Designing a minibinder for a PTS EIIB type-4 domain

The surface our binder covers is a largely hydrophobic stretch of helix, bordered by loops that carry charged and aromatic side chains. It belongs to a PTS EIIB type-4 domain-containing protein from Bacillota.

Target sequence: MAKISLVRVDFRLIHGQVVAKWLKQTQATKIIIVNSTLAKDPTMSNIYKMATPANVKCSIVDIDTFVAAWEKNQLGEGIALILFKDVGTTVQAWKKGFPLEQLQIGGLGAGPGRKAVYQNMTLNKEDAAMLKELSGGGVKVFFQATPEDKQMEFEKVDLNF

Starting minibinder, 63 residues: QVFNFGPLTRREAEQVLPRLRELLAEFERRFREDGNPSEDALAEYRFFRRLVDSLEAYMEQNQ

The predicted pose of the binder on its target:
């Protein structure tokens, strides 16, 4: 059974330097990127593997493969950092049976219909509703960009849209 | 940013490079058309630019 050290949403995936800090902080032996579009693109997948530190195994999988790997042998062995690009993919994995205890929102960028809710991190109404569903389902949702930042619990953030 | 090219075969690197060049060209076209790109778009472009430069240098050294 792998130790799940962090489950993070970051729209930059691993081409920002912040994920490398989290890999070191958590002592992750592997990173699992759950993204169905990226999993179908071997060329883009290789690009993200090249951005992964040499001492960390990078796997890029779709949602169904991810959930099946959890069901089969709890993601194998080692210390896993699980990375999603968006809230929607995270919620789909959770609804399909991935046991999510805590979710770190590490980066969500600007765009139409999106409002900054903590630092430079944004939500739209759909993201906010999904995070409320996770929180209501017992998941501790918090905002934290870097290891040096304090955690901000989602339940303490004012979501007046 | 330190890149790890060790897991890739030469053939895989040769397949990645044209894809990266197309991605960079699309960013550059968008920046020419949009005089005020977001900091996130600029950071993404700089990441892929560094990756291309590093991969080209790596392939040149390992001919």
């Amino acid at each position: 059974m792998a130790k799940i050290s962090l489950v993070r949403v970051d729209f930059r995936l691993i081409h920002g330097q912040v994920v490398a800090k989290w890999l070191k902080q958590t002592q992750a032996t592997k990173i699992i990127i759950v993204n169905s579009t990226l999993a179908k693109d071997p060329t883009m997948s290789n690009i993200y593997k090249m951005a992964t530190p040499a001492n960390v195994k990078c796997s890029i999988v779709d949602i169904d493969t991810f959930v099946a790997a959890w069901e089969k042998n709890q993601l194998g062995e080692g210390i896993a950092l699980i990375l999603f690009k968006d809230v929607g993919t995270t919620v789909q994995a959770w609804k399909k049976g991935f046991p999510l205890e805590q979710l770190q929102i590490g980066g969500l960028g600007a765009g139409p219909g999106r409002k900054a809710v903590y630092q430079n991190m944004t939500l739209n109404k759909e993201d906010a509703a999904m995070l409320k569903e996770l929180s209501g389902g017992g998941v501790k949702v918090f905002f934290q960009a870097t290891p040096e930042d304090k955690q901000m619990e989602f339940e303490k953030v004012d979501l007046n849209f | 940013q330190v890149f790890n090219f060790g897991p890739l075969t030469r053939r895989e690197a040769e397949q990645v490079l044209p894809r990266l060049r197309e991605l960079l060209a699309e960013f550059e076209r968008r920046f020419r058309e949009d005089g005020n790109p977001s900091e996130d778009a600029l950071a993404e472009y700089r990441f892929f630019r560094r990756l291309v430069d590093s991969l080209e240098a790596y392939m040149e050294q390992n001919q």

The binder's opening loop lays F3 on target A51, and F5 and L8 on target M50. Its first helix sets V16 and L20 against target I47 and pairs R19 with target D41. Its second helix adds D40, E44, F47 and L51.

All structures here are computed, and each mutation's effect is inferred from how a model scores the interface, not measured. Every round mutates the baseline, the best binder so far, and is compared with it.

Problem: What does V16A/R30K/E44Q do to the starting design?

Solution: It is predicted to be helpful and becomes the baseline. The smaller A16 only grazes target T43, I47 and M50, position 44 moves from target H15 to R12, and K30 has no lasting contact. Binder F47 gains target G16, and binder L55 gains target M50. A smaller side chain may let the helices settle differently, but no single mutation can be credited.

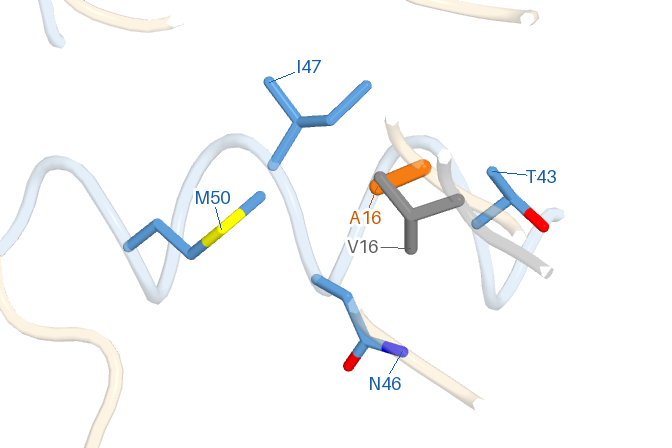
V16A, with the old side chain gray, the new one orange, and target T43, N46, I47 and M50 blue. These views use one predicted model apiece and draw its polar contacts as dashes; the text counts only contacts that most of the models share.

Problem: How does Q15M/R19Q, in the first helix, fare?

Solution: By the model, it is far less likely to bind, and it cannot be placed reliably. Q15 only brushes target T43, whereas R19 forms a salt bridge with target D41 and lies along T43 and M44. Glutamine's lack of charge is a plausible cause.

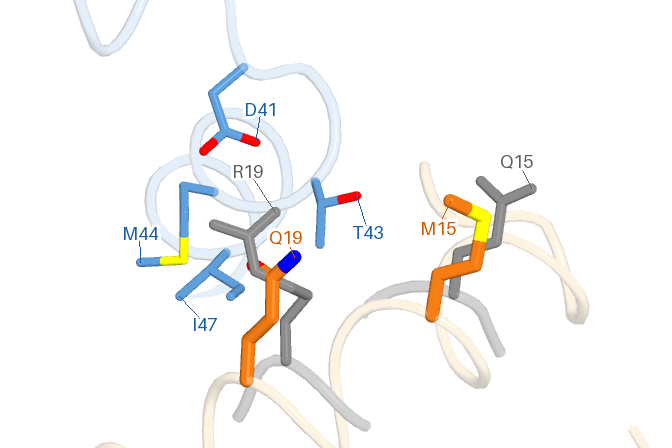
R19Q and Q15M beside target D41, T43, M44 and I47.

Problem: What about L20Q/F47W, one mutation in each helix?

Solution: The pair is predicted to be very harmful, leaving the binder's position uncertain. In the baseline, L20 rests on target I47 and F47 on target H15, G16 and A51. A polar amide may suit the first site poorly, or a larger ring may crowd the second.

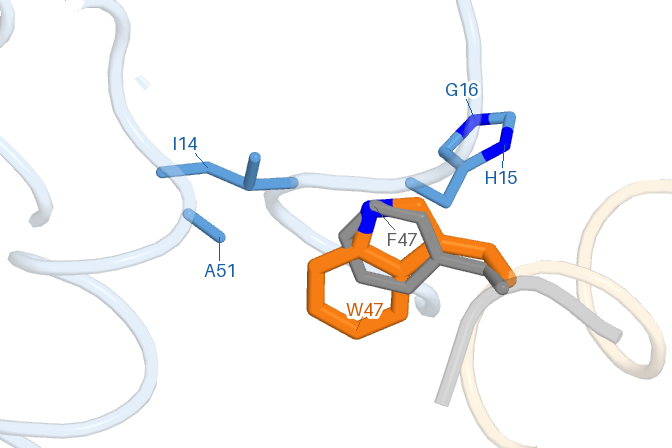
F47W with target I14, H15, G16 and A51.

Problem: Where does R19N/L51V leave us?

Solution: It is far inferior by the score, with no dependable pose. Asparagine lacks the reach and charge that R19 offers target D41, and valine may lose L51's light touch on target I47 and M50.

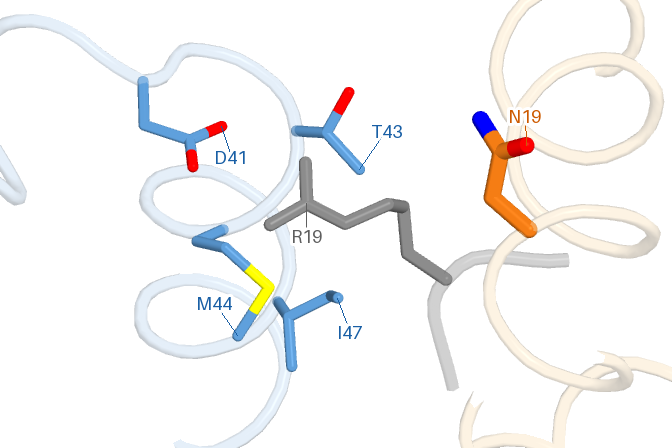
R19N with target D41, T43, M44 and I47.

Problem: What happens when F5T/F48Q replaces two phenylalanines?

Solution: The change is predicted to be strongly deleterious, and no clear complex emerges. F5 normally covers target M50, while F48 skims target I47 and Y48. Polar replacements probably match this oily patch poorly.

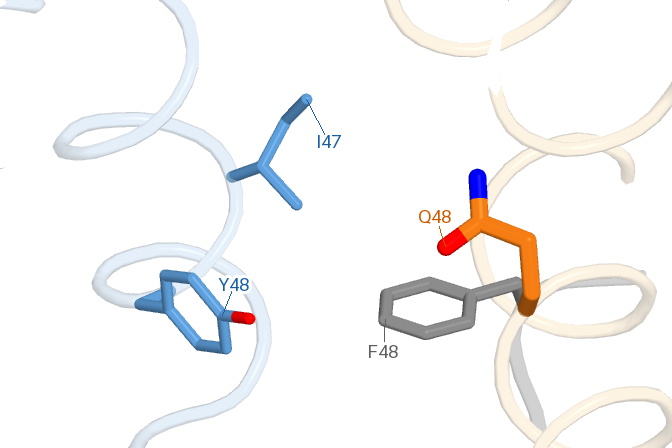
F48Q, laid onto the earlier design's pose, near target I47 and Y48.

Problem: What would you expect from N4L/E12S?

Solution: It is inferior by the score. Loop position 4 slides from target A54 to P53, and its backbone hydrogen bond with target M50 passes to binder G6. Position 12 brushes target M50 instead of N46. Binder F3 and A16 gain contacts, but L8 leaves target N46 and M50, so the rearranged loop may fit less well.

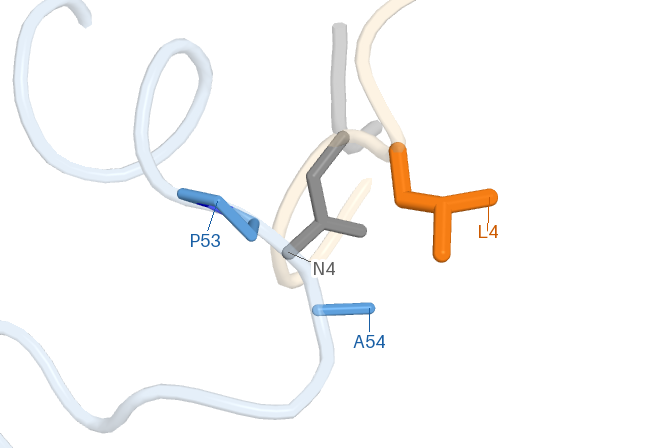
N4L near target P53 and A54, with the old binder laid onto the new pose.

Problem: And L8H/F47Q?

Solution: The model makes this variant much less likely to bind and cannot settle on its placement. Both mutations put polar groups at packing sites, L8 on target N46 and M50, and F47 on target H15, G16 and A51. Either could be responsible.

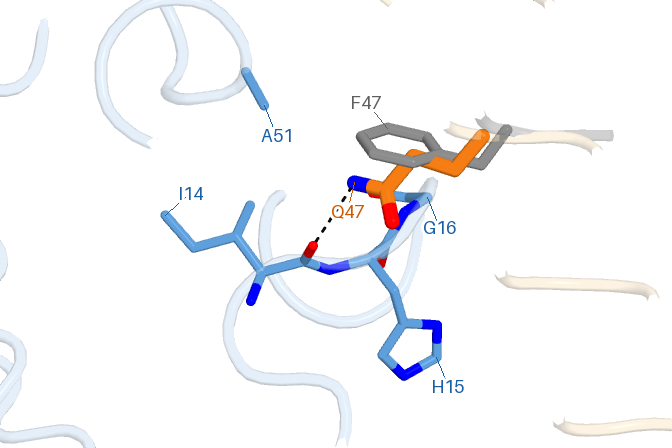
F47Q with target I14, H15, G16 and A51.

Problem: A16V/Q44D restores a valine and introduces an acid. What follows?

Solution: It is predicted to be very harmful. The binder shifts, with V16 against target T43 and position 44 leaving target R12 for a salt bridge with K85. Despite new contacts elsewhere, binder D40 loses its bridge to target R12, L8 loses target N46, and F47 loses target G16. A new ion pair apparently need not repay a displaced interface.

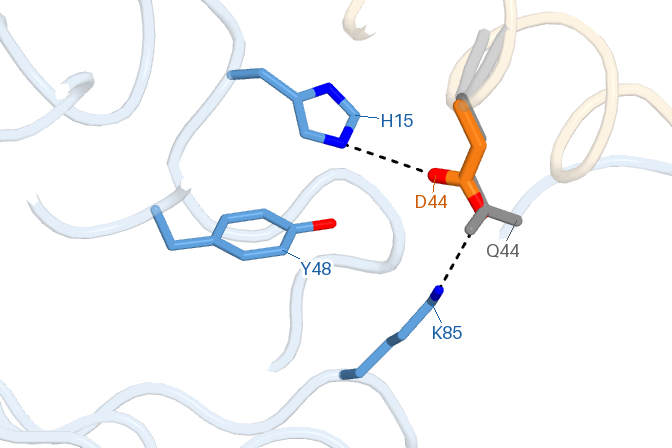
Q44D with target H15, Y48 and K85, the old binder laid onto the new pose.

Problem: How does A13L/D40G compare?

Solution: It is far superior by the score and is carried forward. L13 just reaches target M50, where alanine had no stable contact, while G40 gives up the salt bridge with target R12. These contacts do not explain so large a gain.

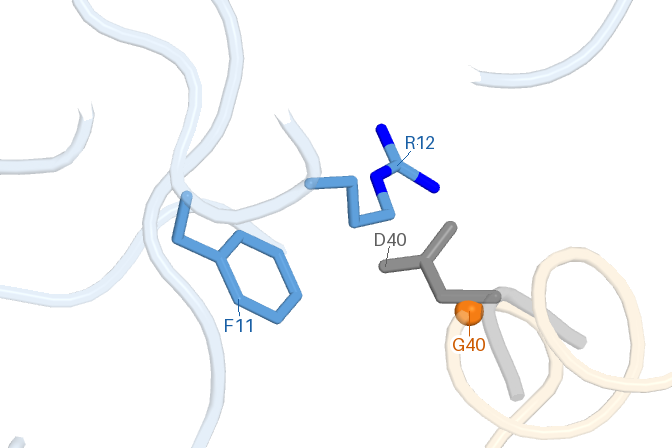
D40G beside target F11 and R12.

Problem: What comes of Q1L/R19K?

Solution: This pair is predicted to be deleterious. Position 1 still meets target G16. K19 keeps the packing on target T43, M44 and I47 but loses the bridge to D41, suggesting that arginine's longer, forked side chain matters beyond its charge.

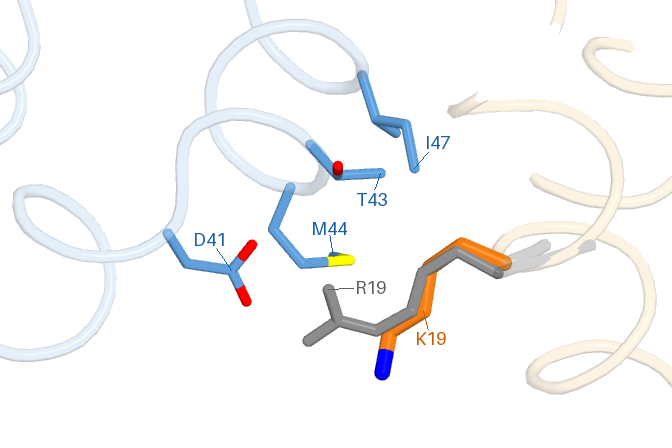
R19K with target D41, T43, M44 and I47.

Problem: Which way does Q15A/Q44F/E60A go?

Solution: Binding is much less likely, by the model. A15 still grazes target T43, and position 60 stays off the interface. F44 adds target H15 to R12, and the G40 backbone hydrogen bonds to target R12, but binder R19 loses target I47. The contacts give no clear reason for such a drop.

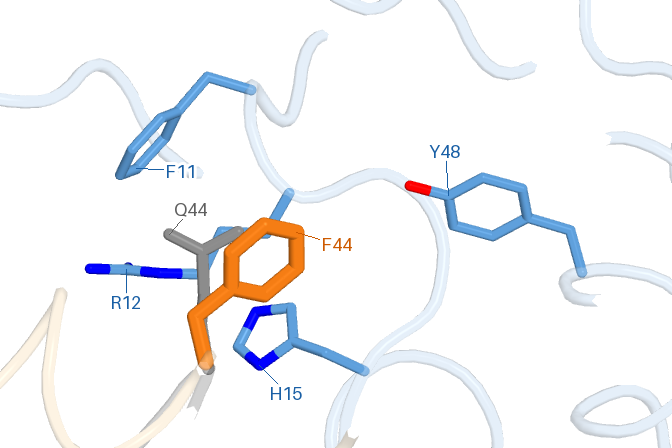
Q44F among target F11, R12, H15 and Y48.

Problem: What does M59L/Q61E do, late in the second helix?

Solution: It is predicted to be neutral, and the baseline stays. Neither position holds onto the target before or after, although binder L13 now sits more fully on target M50.

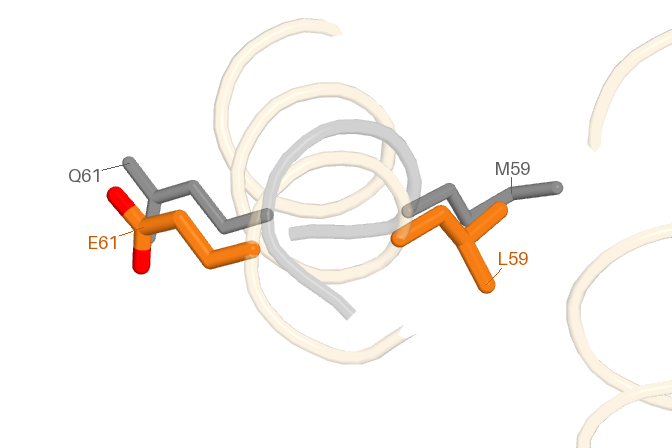
M59L and Q61E, with no target residue close enough to draw.

Problem: How would you judge Q15P/L42V/Q44F?

Solution: By the score, it is far inferior. P15 still brushes target T43, V42 stays clear, and F44 again meets target R12 and H15. Binder L13 gains target M50, while Q1 loses target G16. Proline may distort the first helix, though a second poor round containing Q44F also casts suspicion on that ring.

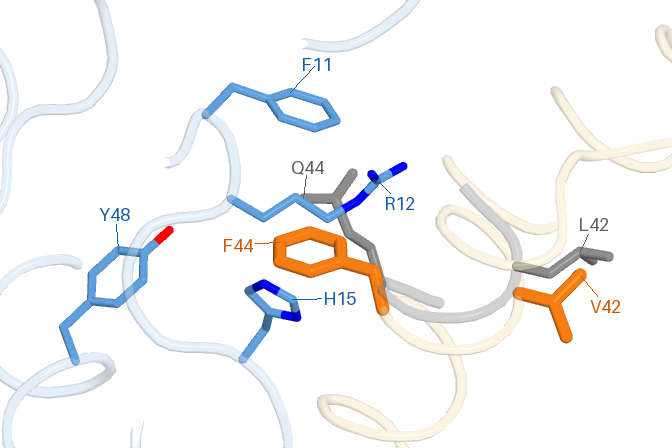
Q44F and L42V with target F11, R12, H15 and Y48.

Problem: What is the effect of Q1V/Q15H?

Solution: It is predicted to be strongly deleterious. Position 1 moves from target G16 to Q17, and position 15 still skims target T43. Such small changes leave the result unexplained.

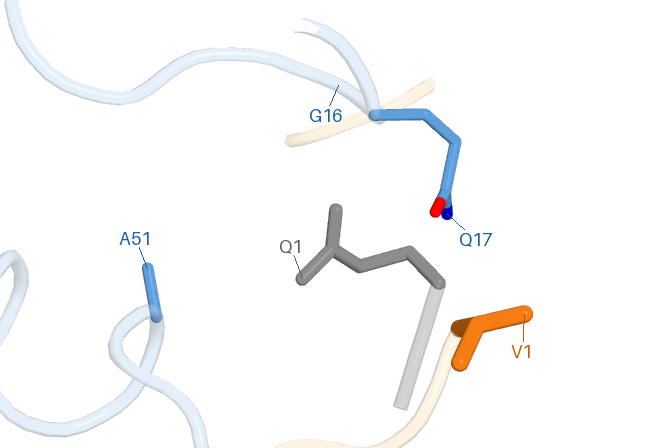
Q1V near target G16, Q17 and A51.

Problem: Suppose the mutations are Q1L/F48L/L51T. What then?

Solution: The binder is far less likely to bind, by the model, and has no trustworthy pose. In the baseline, Q1 meets target G16, F48 grazes target I47 and Y48, and L51 rests on target M50. Smaller or more polar side chains in the second helix may weaken the interface or the binder's own core.

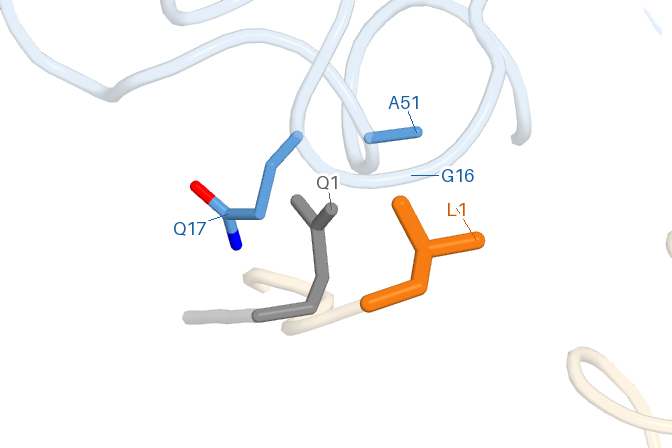
Q1L near target G16, Q17 and A51.

Problem: Q15E/A43D adds two acids. How are they received?

Solution: They are predicted to be beneficial and join the baseline. D43 forms a salt bridge with target R12, where alanine had no lasting contact, while E15 still only brushes target T43. Binder F3 gains target A51, and F47 loses target G16. The new bridge is the likeliest explanation, though neither mutation is tested alone.

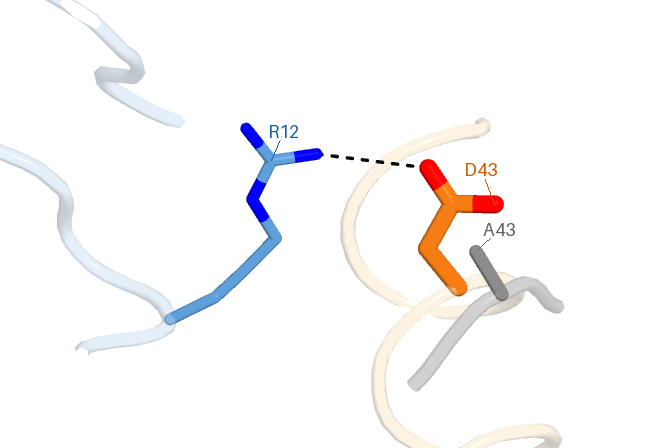
A43D beside target R12.

Problem: What do you make of F3Q/R19H/F48T?

Solution: The set is predicted to be very harmful, and the binder's placement becomes unreliable. It removes the rings of F3, on target A51, and F48, near target I47 and Y48. Histidine, shorter and mostly uncharged, probably cannot replace R19 opposite target D41.

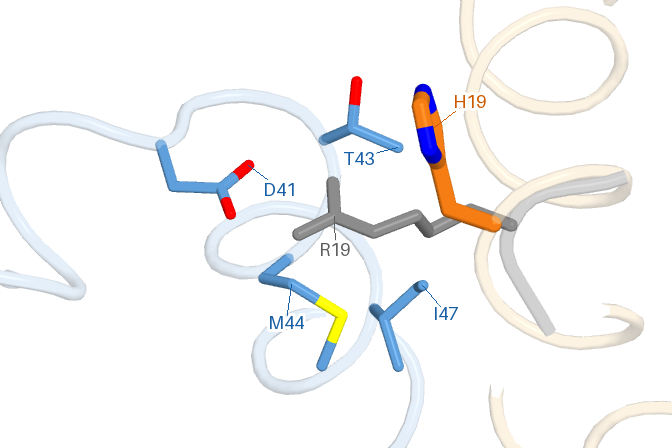
R19H, laid onto the earlier design's pose, with target D41, T43, M44 and I47.

The best design overall carries A13L/Q15E/V16A/R30K/D40G/A43D/E44Q. It is far superior to the start by the score, and its interface is predicted with confidence.

Final sequence: QVFNFGPLTRRELEEALPRLRELLAEFERKFREDGNPSEGALDQYRFFRRLVDSLEAYMEQNQ

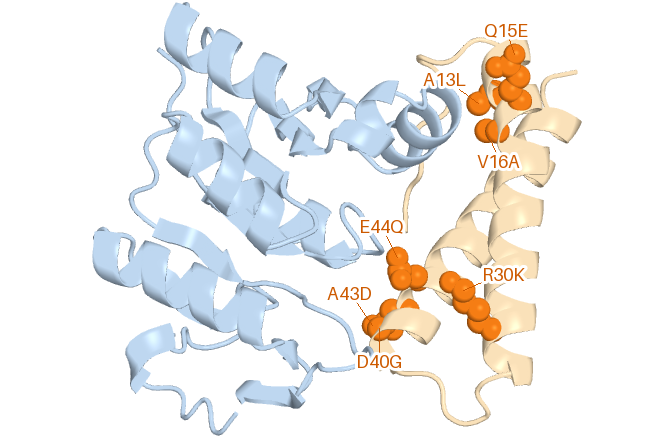
The final complex, with the target pale blue, the binder pale orange and side chains that differ from the start as orange spheres.

What, then, does this target want? The predictions favor hydrophobic cover for its helix: binder F5, L8 and L51 on target M50, A16 and L20 on target I47, L23 on target M44, and F3 and F47 on target A51, with F47 also meeting target H15. Binder N4 adds a backbone hydrogen bond to target M50. Around this patch they favor complementary charges, with binder R19 facing target D41, and binder D43, accompanied by Q44, facing target R12. Leucine at binder position 13 and glycine at 40 are favored as a pair, for unclear reasons.

The predictions disfavor every variant that replaces binder R19, even with lysine, or alters binder Q1, F47 or F48. They also argue against polar substitutes in the hydrophobic patch, and against aspartate or phenylalanine at binder position 44. Because the mutations always come in groups, these preferences for individual positions remain inferences.